# Mutating an antibody Fv against the transcriptional antiterminator Rof

The target is Rof from Pleurocapsales: MSNYTPVSCELYDHLEAIATLKQECSLTYKQENGQWAKARGKIVDVYAADGADWCKLSDDTVIRLDQIEDFESN

The starting Fv, numbered sequentially along each chain, is: VH: QVQLVESGGGSVQPGRSLRLSCEASGFTFSDSGMHWVRQPPGKGLEWVSSIFGYGDRTAYADSVKGRFTISRDNARNSLYLQMNSLRLEDTAFYYCAKSKGEYSRYASGFGYWGQGTLVTVSS VL: QSVLTQPPSASGTPGQRVTISCSGSSSNFASALVYWYQQLPGTAPKLLIYRDDDRGSGVPDRFSGSRSGTSASLAISGLRSEDEADYYCAARFSGPDKPFVFGTGTKVTVL

A model of the two together, with the target as the first chain:
């Protein structure tokens, strides 16, 4: 489990806004094994747990916020 | 309607400095990774530097580390490249580029490009 | 020394399929994300493919990207005269300095 690096308030607020607006989102993130993964869906939750911040997508994918490489909403 | 307009190019002698600017519009500037990419005339593309969102992360190509400084002014929607100790090898078109996404931690997806500004380093 | 190797040129006649390879020198390329850019003569580059195989905005579906091991490919199907341009791959490698590298470029000629 890699150490969590807190993300900016601006990123956190942006993801919460996307979740509130129920926008479809496309993300690229780095998995714990170092491989890139792509995800598409709505962000259904943004939350704190286990000393980190997380987002959950509509397909139940859970991503730690500091693993996010990029995203765009549709 | 993303627009990126570079300025500040010109001819200088080796060892001198130049500062490039890029004025951006049509997107939320503060959330976007911004980049400089250069191309010597008649040659290929070379990534130069990147700066993320609120200026908290920067990255540089080895060829420019210690000589070039990327910065941004989010209130003015402006990106800068301070180029010190210029060398003949720095002669190139310099492009301002924006990451494709609304947020980008790293500089790999240059979705939008300016038209470039020419820097010529010659004695 | 991190260089993405591309053939210096490729050619085809209208309607043909042209494939451009992009090769990294290390196992780190297999974990990198690959991007493709088109540069028409006298213009700035344009993003064609991002994140290995996703097309950029307004890019026709006759352009496609793919990956296999330490190699990536751009395919142009239904080749048209307006596709005559330089094509560059680029990759973001994982590493201590997180280097970003462009390929050597491929000039595509339509015969």
């Amino acid at each position: 489990m890699s150490n969590y690096t807190p993300v900016s308030c601006e990123l956190y607020d942006h993801l919460e806004a996307i979740a509130t607006l129920k926008q479809e989102c496309s993300l690229t993130y780095k998995q714990e094994n170092g491989q890139w993964a792509k995800a598409r869906g709505k962000i259904v939750d943004v939350y704190a747990a286990d000393g980190a911040d997380w987002c959950k997508l509509s397909d139940d994918t859970v991503i730690r916020l500091d693993q996010i490489e990029d995203f765009e909403s549709n | 309607q993303v627009q990126l307009v570079e300025s500040g190019g010109g001819s200088v002698q080796p060892g001198r400095s130049l500062r490039l600017s890029c004025e951006a519009s049509g997107f939320t500037f503060s959330d976007s990774g911004m980049h400089w990419v250069r191309q010597p005339p008649g040659k290929g593309l070379e990534w130069v530097s990147s700066i993320f969102g609120y200026g908290d992360r920067t990255a540089y190509a080895d060829s420019v580390k210690g000589r070039f400084t990327i910065s941004r002014d989010n209130a003015r929607n402006s990106l800068y490249l301070q180029m010190n100790s210029l060398r003949l090898e720095d002669t190139a078109f310099y492009y301002c580029a924006k990451s494709k996404g609304e947020y980008s931690r790293y500089a790999s997806g240059f979705g939008y490009w300016g038209q470039g500004t020419l820097v010529t380093v010659s004695s | 020394q991190s260089v993405l190797t591309q053939p210096p040129s490729a050619s085809g006649t209208p309607g043909q399929r042209v494939t451009i390879s992009c090769s990294g020198s290390s196992s780190n390329f297999a974990s990198a994300l690959v991007y493709w850019y088109q540069q028409l003569p006298g213009t700035a580059p344009k993003l064609l493919i991002y994140r290995d195989d996703d097309r950029g905005s307004g890019v026709p579906d006759r352009f496609s990207g793919s990956r296999s091991g330490t190699s990536a490919s751009l395919a142009i199907s239904g080749l048209r005269s307006e596709d005559e341009a330089d094509y560059y791959c680029a990759a973001r490698f994982s590493g201590p300095d997180k280097p970003f590298v462009f390929g050597t470029g491929t000039k595509v000629t339509v015969l």

None of these antibodies has been made or assayed, so every structure and binding outcome here is a prediction.

## Glycine in place of light-chain Ser94

Is glycine in place of light-chain Ser94 a good idea or a bad idea for binding? Neither, really: predicted binding holds steady. This CDR-L3 mutation removes a hydroxyl and loosens the backbone, but neither design docks convincingly, so there are no contacts to compare. The starting Fv remains the template, the best design so far, on which each new variant is built.

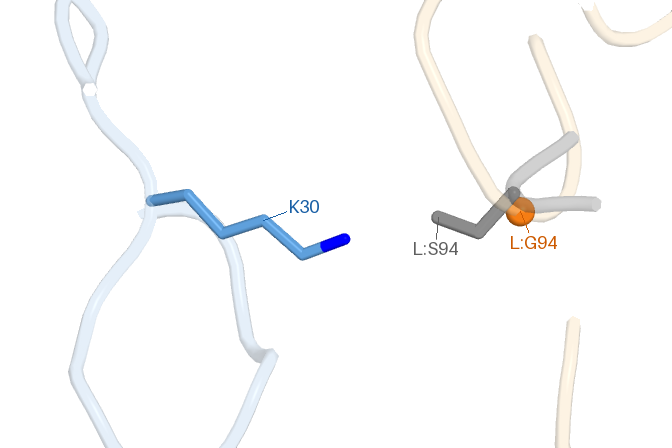
Glycine in place of light-chain Ser94 is shown near Rof's Lys30, with the old side chain gray, the new one orange and target residues blue. Throughout, dashed lines are the polar contacts of just the one model drawn; only those that persist from model to model count as bonds in the text.

## Glutamate in place of light-chain Ser31

Could glutamate in place of light-chain Ser31 weaken the interaction with Rof? Unlikely; predicted binding stays similar. CDR-L1 gains a negative charge, but without a reliable pose we cannot tell whether it finds a partner. The template keeps serine.

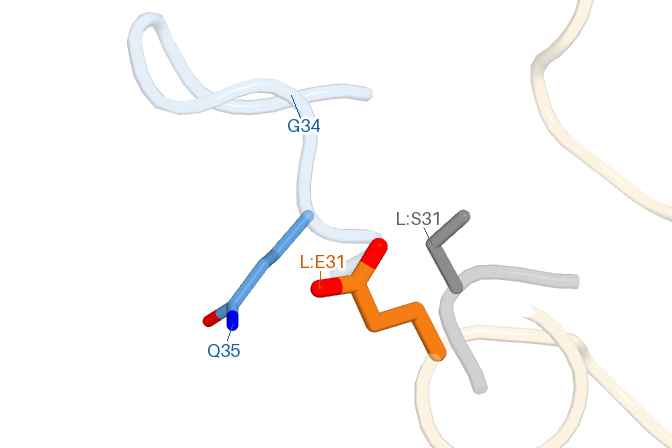
Glutamate in place of light-chain Ser31 is shown with Rof's Gly34 and Gln35.

## Phenylalanine in place of heavy-chain Tyr103

Does phenylalanine in place of heavy-chain Tyr103 represent an improvement? No; modelled binding is neither better nor worse. The mutation keeps an aromatic ring in CDR-H3 and removes only its hydroxyl. Docking remains uncertain with either ring, and tyrosine stays.

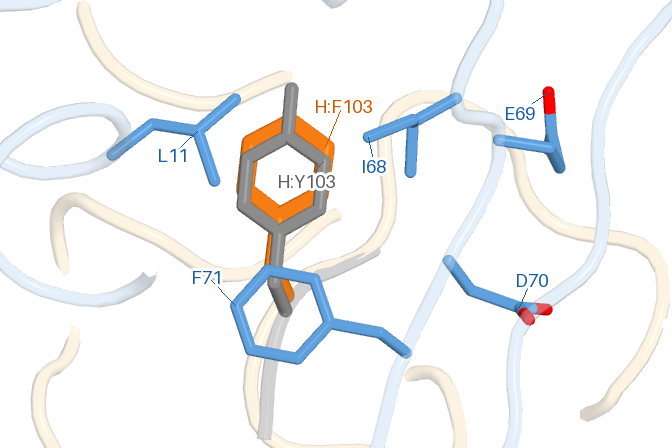
Phenylalanine in place of heavy-chain Tyr103 is shown with Rof's Leu11 and Ile68 through Phe71.

## Aspartate in place of heavy-chain Ser108, serine in place of light-chain Asp54

Does binding survive intact with aspartate in place of heavy-chain Ser108 and serine in place of light-chain Asp54? No, it is predicted to weaken. The variant adds a negative charge to CDR-H3 and takes one from CDR-L2. With no dependable pose before or after, neither mutation can be singled out, and both are dropped.

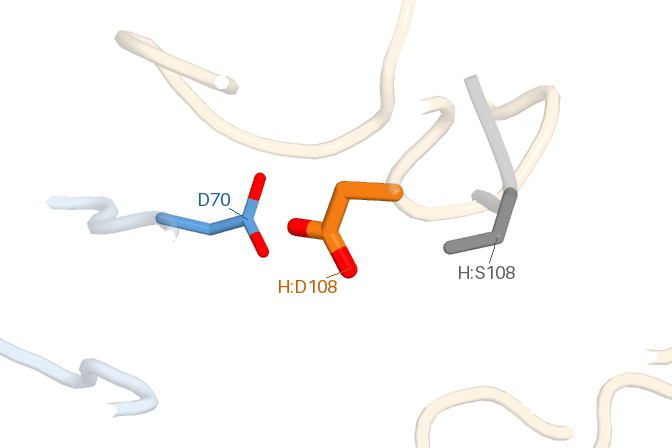
Aspartate in place of heavy-chain Ser108 is shown near Rof's Asp70, with the old binder laid onto the new pose.

## Aspartate in place of heavy-chain Gly101, valine in place of light-chain Asp54

Would you expect aspartate in place of heavy-chain Gly101, together with valine in place of light-chain Asp54, to help the Fv engage Rof? No, the pair is predicted to hinder engagement. CDR-H3 trades a flexible glycine for an acid, while CDR-L2 trades an acid for a hydrophobic branch. Both variants lacking Asp54 have fared worse, which hints that its charge is useful, but each carries a second mutation and neither docks reliably. The template is unchanged.

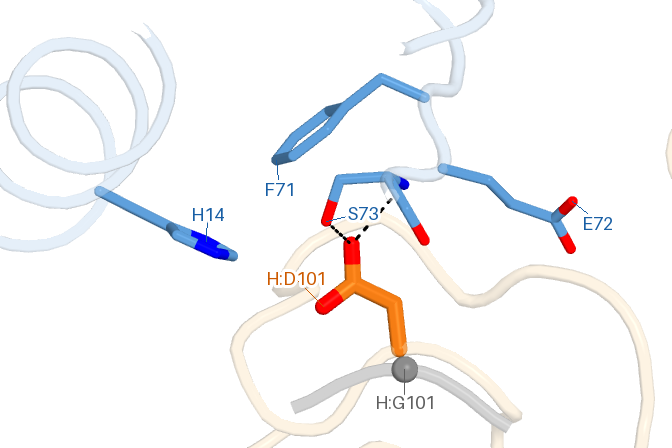
Aspartate in place of heavy-chain Gly101 is shown with Rof's His14 and Phe71 through Ser73, with the old binder laid onto the new pose.

## Serine in place of heavy-chain Gly53

What about serine in place of heavy-chain Gly53: good idea or bad idea? Good idea; predicted affinity rises. The Fv now settles into a definite pose, although Ser53 in CDR-H2 makes no lasting contact with Rof. Serine permits fewer backbone shapes than glycine and may steady the loop, but the contacts themselves offer no explanation. This variant becomes the template.

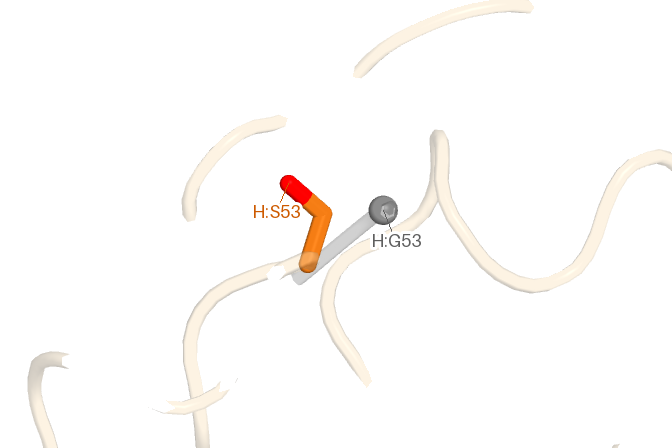
Serine in place of heavy-chain Gly53 is shown with no Rof residue close enough to draw.

## Valine in place of light-chain Leu33

Could valine in place of light-chain Leu33 weaken the interaction? Yes, the prediction is that it does. Leu33 in CDR-L1 rests against Trp36, on a strand of Rof, and with valine the pose becomes uncertain again. Both side chains are hydrophobic, but valine is shorter and branches next to the backbone, so it may fail to reach the tryptophan ring. The template keeps leucine.

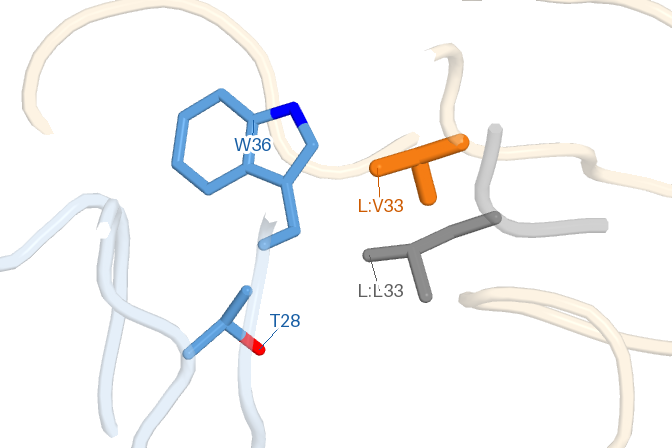
Valine in place of light-chain Leu33 is shown with Rof's Thr28 and Trp36.

## Glycine in place of heavy-chain Phe52

Is glycine in place of heavy-chain Phe52 an improvement? Yes, a large one in predicted binding. Neither residue at this CDR-H2 position holds a contact with Rof. Elsewhere, heavy-chain Tyr54 stops packing against Rof's Ser8, and heavy-chain Glu102 against Rof's Ser73, losses that do not account for a gain. Perhaps removing the bulky ring lets the neighboring loops sit more comfortably. Gly52 joins Ser53 in the template.

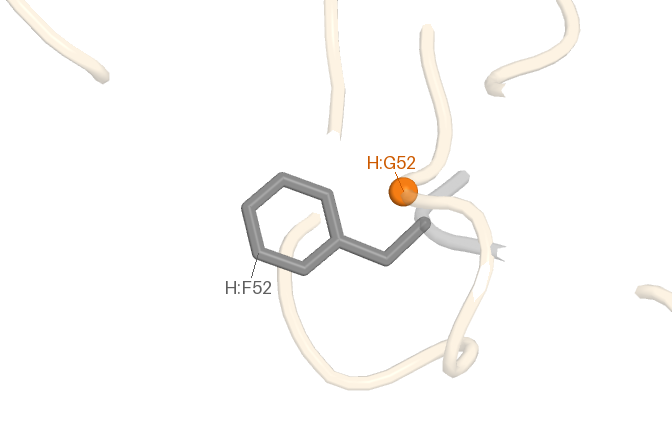
Glycine in place of heavy-chain Phe52 is shown with no Rof residue near enough to appear.

## Serine in place of heavy-chain Tyr54, asparagine in place of heavy-chain Tyr106

Does binding come through intact with serine in place of heavy-chain Tyr54 and asparagine in place of heavy-chain Tyr106? Yes, and it is predicted to improve. Tyr54 in CDR-H2 only grazes Rof's Ser8 and Leu11, and serine gives up that slight contact. Tyr106 in CDR-H3 merely brushes Rof's Glu69, whereas asparagine hydrogen-bonds to it, as a compact amide is well suited to do.

The rest of CDR-H3 adjusts. Heavy-chain Arg105 exchanges a hydrogen bond to the backbone of Rof's Asp66 for bonds to the backbones of Leu65 and Ile68, and now lies against Asp66. Heavy-chain Tyr103 loses its packing with Rof's Ile68, and heavy-chain Ala107 its backbone bond to Glu69. The new polar contacts plausibly outweigh these losses, though the credit belongs to the pair. Both mutations enter the template.

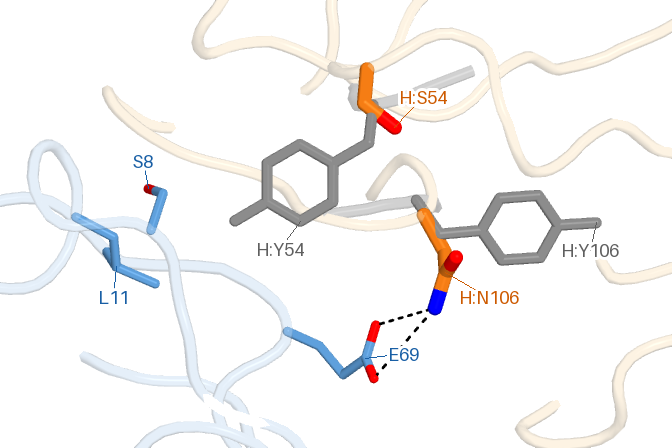
Asparagine in place of heavy-chain Tyr106 and serine in place of heavy-chain Tyr54 are shown with Rof's Ser8, Leu11 and Glu69.

## Glutamate in place of light-chain Asp54, lysine in place of light-chain Arg92

Would you expect glutamate in place of light-chain Asp54 and lysine in place of light-chain Arg92 to help? No, they are predicted to hinder engagement severely. In the template, Asp54 in CDR-L2 forms salt bridges with Rof's Lys38 and Arg40. Arg92 in CDR-L3 pairs with Rof's Asp70, lies against Trp36 and hydrogen-bonds to that tryptophan through its own backbone. Both mutations preserve charge, yet the variant has no trustworthy pose. Reach and shape probably matter too, although this pair cannot tell us at which position. Neither is kept.

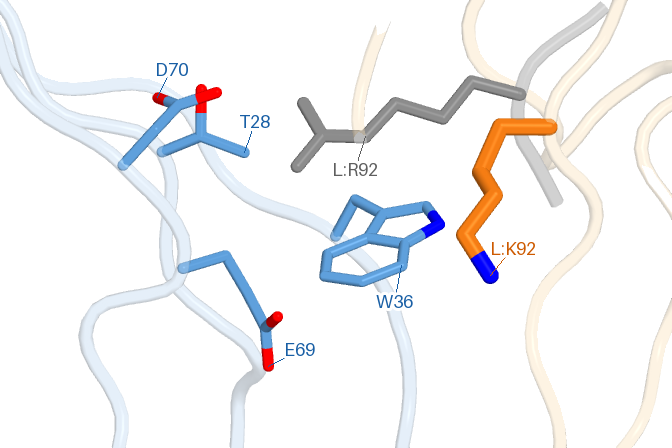
Lysine in place of light-chain Arg92 is shown with Rof's Thr28, Trp36, Glu69 and Asp70.

## Glutamate in place of light-chain Ser94

Is glutamate in place of light-chain Ser94 a good idea or a bad one? A bad one for predicted binding, which drops sharply. Ser94 fits against Rof's Trp36 and hydrogen-bonds to the backbone of Gly34, while its own backbone bonds to Lys30. Glutamate trades all this for packing and a salt bridge with Lys30.

Light-chain Arg92 also loses its hydrogen bond to Trp36 and its salt bridge with Asp70. In the heavy chain, Arg105 switches from the backbone of Rof's Leu65 to that of Asp66, while Glu102 and Tyr103 pick up packing against Rof's Ser73 and Glu69, respectively. The long, charged side chain seems to displace CDR-L3, costing more than its salt bridge earns. Glycine was tolerated here, but it adds no bulk and was tried before the pose settled. Serine stays.

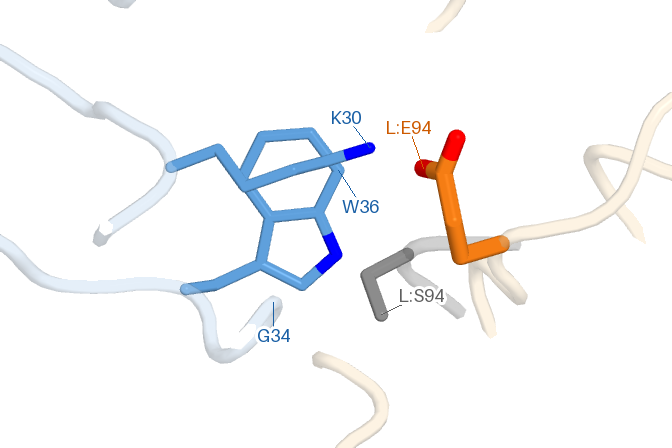
Glutamate in place of light-chain Ser94 is shown with Rof's Lys30, Gly34 and Trp36.

## Phenylalanine in place of light-chain Pro96

Could phenylalanine in place of light-chain Pro96 weaken the interaction? Unlikely; computed binding stays about the same. Neither residue keeps in touch with Rof, so this CDR-L3 position appears to accommodate a large ring without putting it to use. The template retains proline.

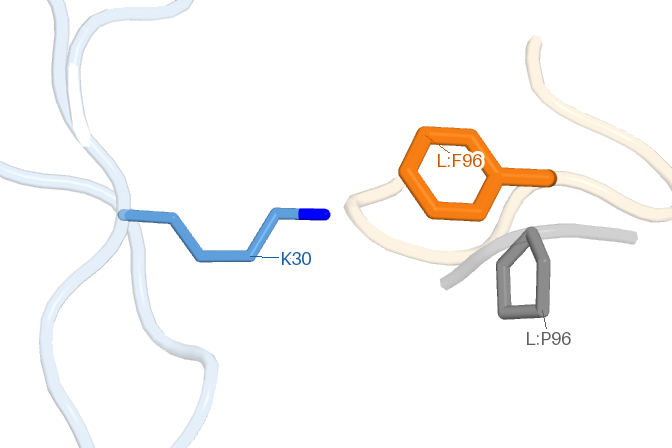
Phenylalanine in place of light-chain Pro96 is shown near Rof's Lys30.

## Lysine in place of light-chain Arg92

Does lysine in place of light-chain Arg92, on its own, represent an improvement? No, it is a large predicted regression. Lysine still lies against Rof's Trp36, but the backbone hydrogen bond to it is gone, and the salt bridge moves from Asp70 to Glu69. Heavy-chain Asn106 loses its bond to Glu69, heavy-chain Arg105 its bond to the Leu65 backbone, and light-chain Ser94 its bond to the Gly34 backbone.

New contacts from heavy-chain Glu102 to Rof's Ser73 and heavy-chain Ser108 to Rof's Asp70 do not compensate. Arginine's flat, branched tip probably holds an arrangement that lysine's single amine cannot. This mutation could suffice to explain the earlier paired setback, leaving glutamate at light-chain position 54 unresolved. Arginine stays.

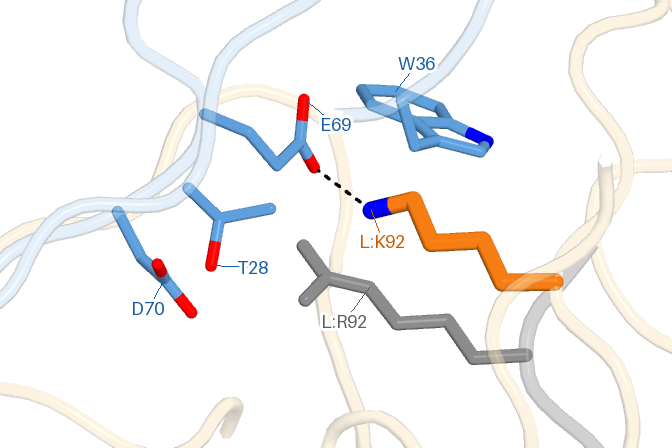
The lone mutation to lysine in place of light-chain Arg92 is shown with Rof's Thr28, Trp36, Glu69 and Asp70.

## Lysine in place of heavy-chain Gly101

Does binding survive lysine in place of heavy-chain Gly101 intact? No, it weakens greatly in the prediction. Gly101 in CDR-H3 just skims Rof's Phe71 and Glu72, and with lysine no convincing pose remains. A positive charge near Glu72 might look attractive, but aspartate here also belonged to a poorer variant, albeit with a second mutation. The loop may need glycine's small size or backbone freedom, and the template keeps it.

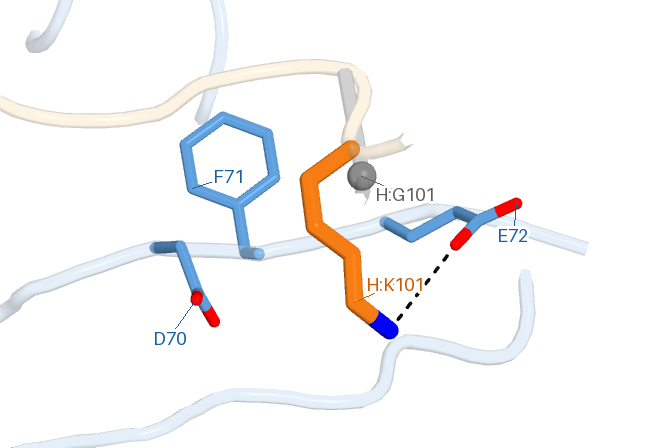
Lysine in place of heavy-chain Gly101 is shown with Rof's Asp70, Phe71 and Glu72.

## Isoleucine in place of light-chain Ala32

Would you expect isoleucine in place of light-chain Ala32 to help the Fv engage Rof? No, it is predicted to hinder engagement badly. Ala32 in CDR-L1 lightly touches Rof's Trp36, while the larger isoleucine makes no stable contact at all. The backbones of heavy-chain Asn106 and Ala107 gain hydrogen bonds to Rof's Glu69, so the contacts do not explain so large a fall. The branched side chain may distort the loop that presents Leu33. Alanine is retained.

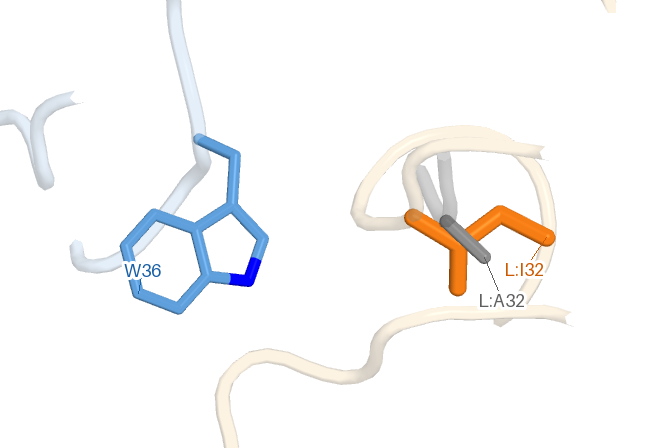
Isoleucine in place of light-chain Ala32 is shown with Rof's Trp36.

## Isoleucine in place of heavy-chain Arg105

And isoleucine in place of heavy-chain Arg105: good idea or bad idea? Bad idea; predicted binding falls steeply. Arg105 in CDR-H3 lies along Rof's Asp66 and Glu69 and hydrogen-bonds to the backbones of Leu65 and Ile68. Isoleucine, short and nonpolar, keeps only the backbone-to-backbone bond with Glu69.

Heavy-chain Glu102 also loses its packing with Rof's His14, and light-chain Arg92 shifts its salt bridge from Asp70 to Glu69. Heavy-chain Ser108 gains a bond to Rof's Asp70, and light-chain Arg51 moves away from the like charge of Rof's Lys38, but these are not enough. Arginine's reach and hydrogen-bond donors likely anchor the loop, and the template keeps it.

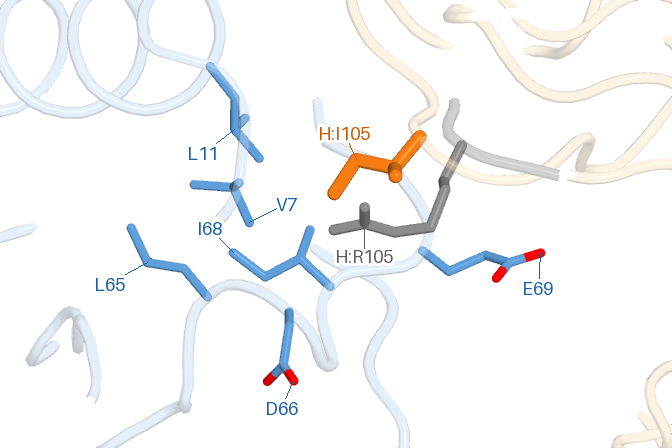
Isoleucine in place of heavy-chain Arg105 is shown with Rof's Val7, Leu11, Leu65, Asp66, Ile68 and Glu69.

## The resulting design

The best design carries four heavy-chain mutations: glycine in place of Phe52, serine in place of Gly53, serine in place of Tyr54 and asparagine in place of Tyr106. It docks with confidence and is predicted to bind far better than the starting Fv.

Its sequence is: VH: QVQLVESGGGSVQPGRSLRLSCEASGFTFSDSGMHWVRQPPGKGLEWVSSIGSSGDRTAYADSVKGRFTISRDNARNSLYLQMNSLRLEDTAFYYCAKSKGEYSRNASGFGYWGQGTLVTVSS VL: QSVLTQPPSASGTPGQRVTISCSGSSSNFASALVYWYQQLPGTAPKLLIYRDDDRGSGVPDRFSGSRSGTSASLAISGLRSEDEADYYCAARFSGPDKPFVFGTGTKVTVL

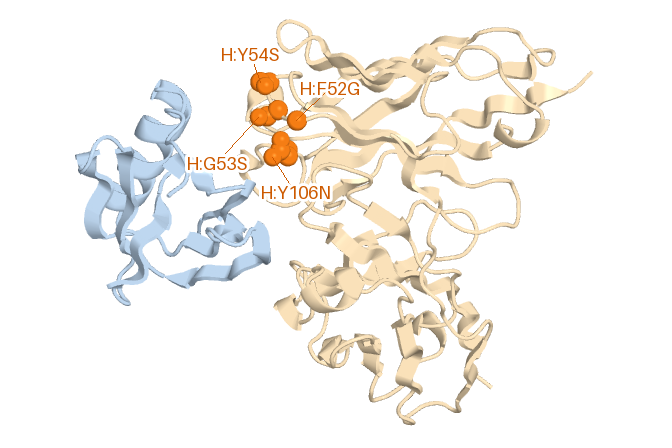
The whole complex is shown with Rof pale blue, the Fv pale orange and the side chains that differ from the start as orange spheres.

## What Rof wants from a binder

The predictions favor a CDR-H3 that runs along Rof's strand from Glu69 to Ser73, with heavy-chain Glu102, Tyr103 and Arg105 pairing backbone to backbone with it. They favor glycine at heavy-chain position 101, arginine at 105 to reach the backbone of Rof's Leu65 and Ile68, and probably a small amide at 106 for Glu69. Heavy-chain Lys100 pairs with Rof's Glu72, Glu102 bonds to His14 and Ser73, and the Tyr103 ring rests against Leu11 and Phe71, though these side chains were not varied in a settled pose. Small residues are favored at heavy-chain positions 52 to 54, apparently for indirect reasons.

In the light chain, the modelled interface gathers around Rof's Trp36, with a small Ala32, a hydrophobic Leu33, a compact polar Ser94, and an Arg92 that also reaches Rof's Asp70. Light-chain Asp53 and Asp54 supply acids for the basic patch of Rof's Lys38 and Arg40. Light-chain Tyr50 hydrogen-bonds to Rof's Glu72, and Arg51 to the strand from Ser26 to Thr28.

The predictions argue against adding bulk at heavy-chain position 101 or light-chain positions 32 and 94, shortening light-chain Leu33, or replacing heavy-chain Arg105 or light-chain Arg92. On this surface, they favor preserving the existing fit and hydrogen bonds over a new salt bridge that disturbs them.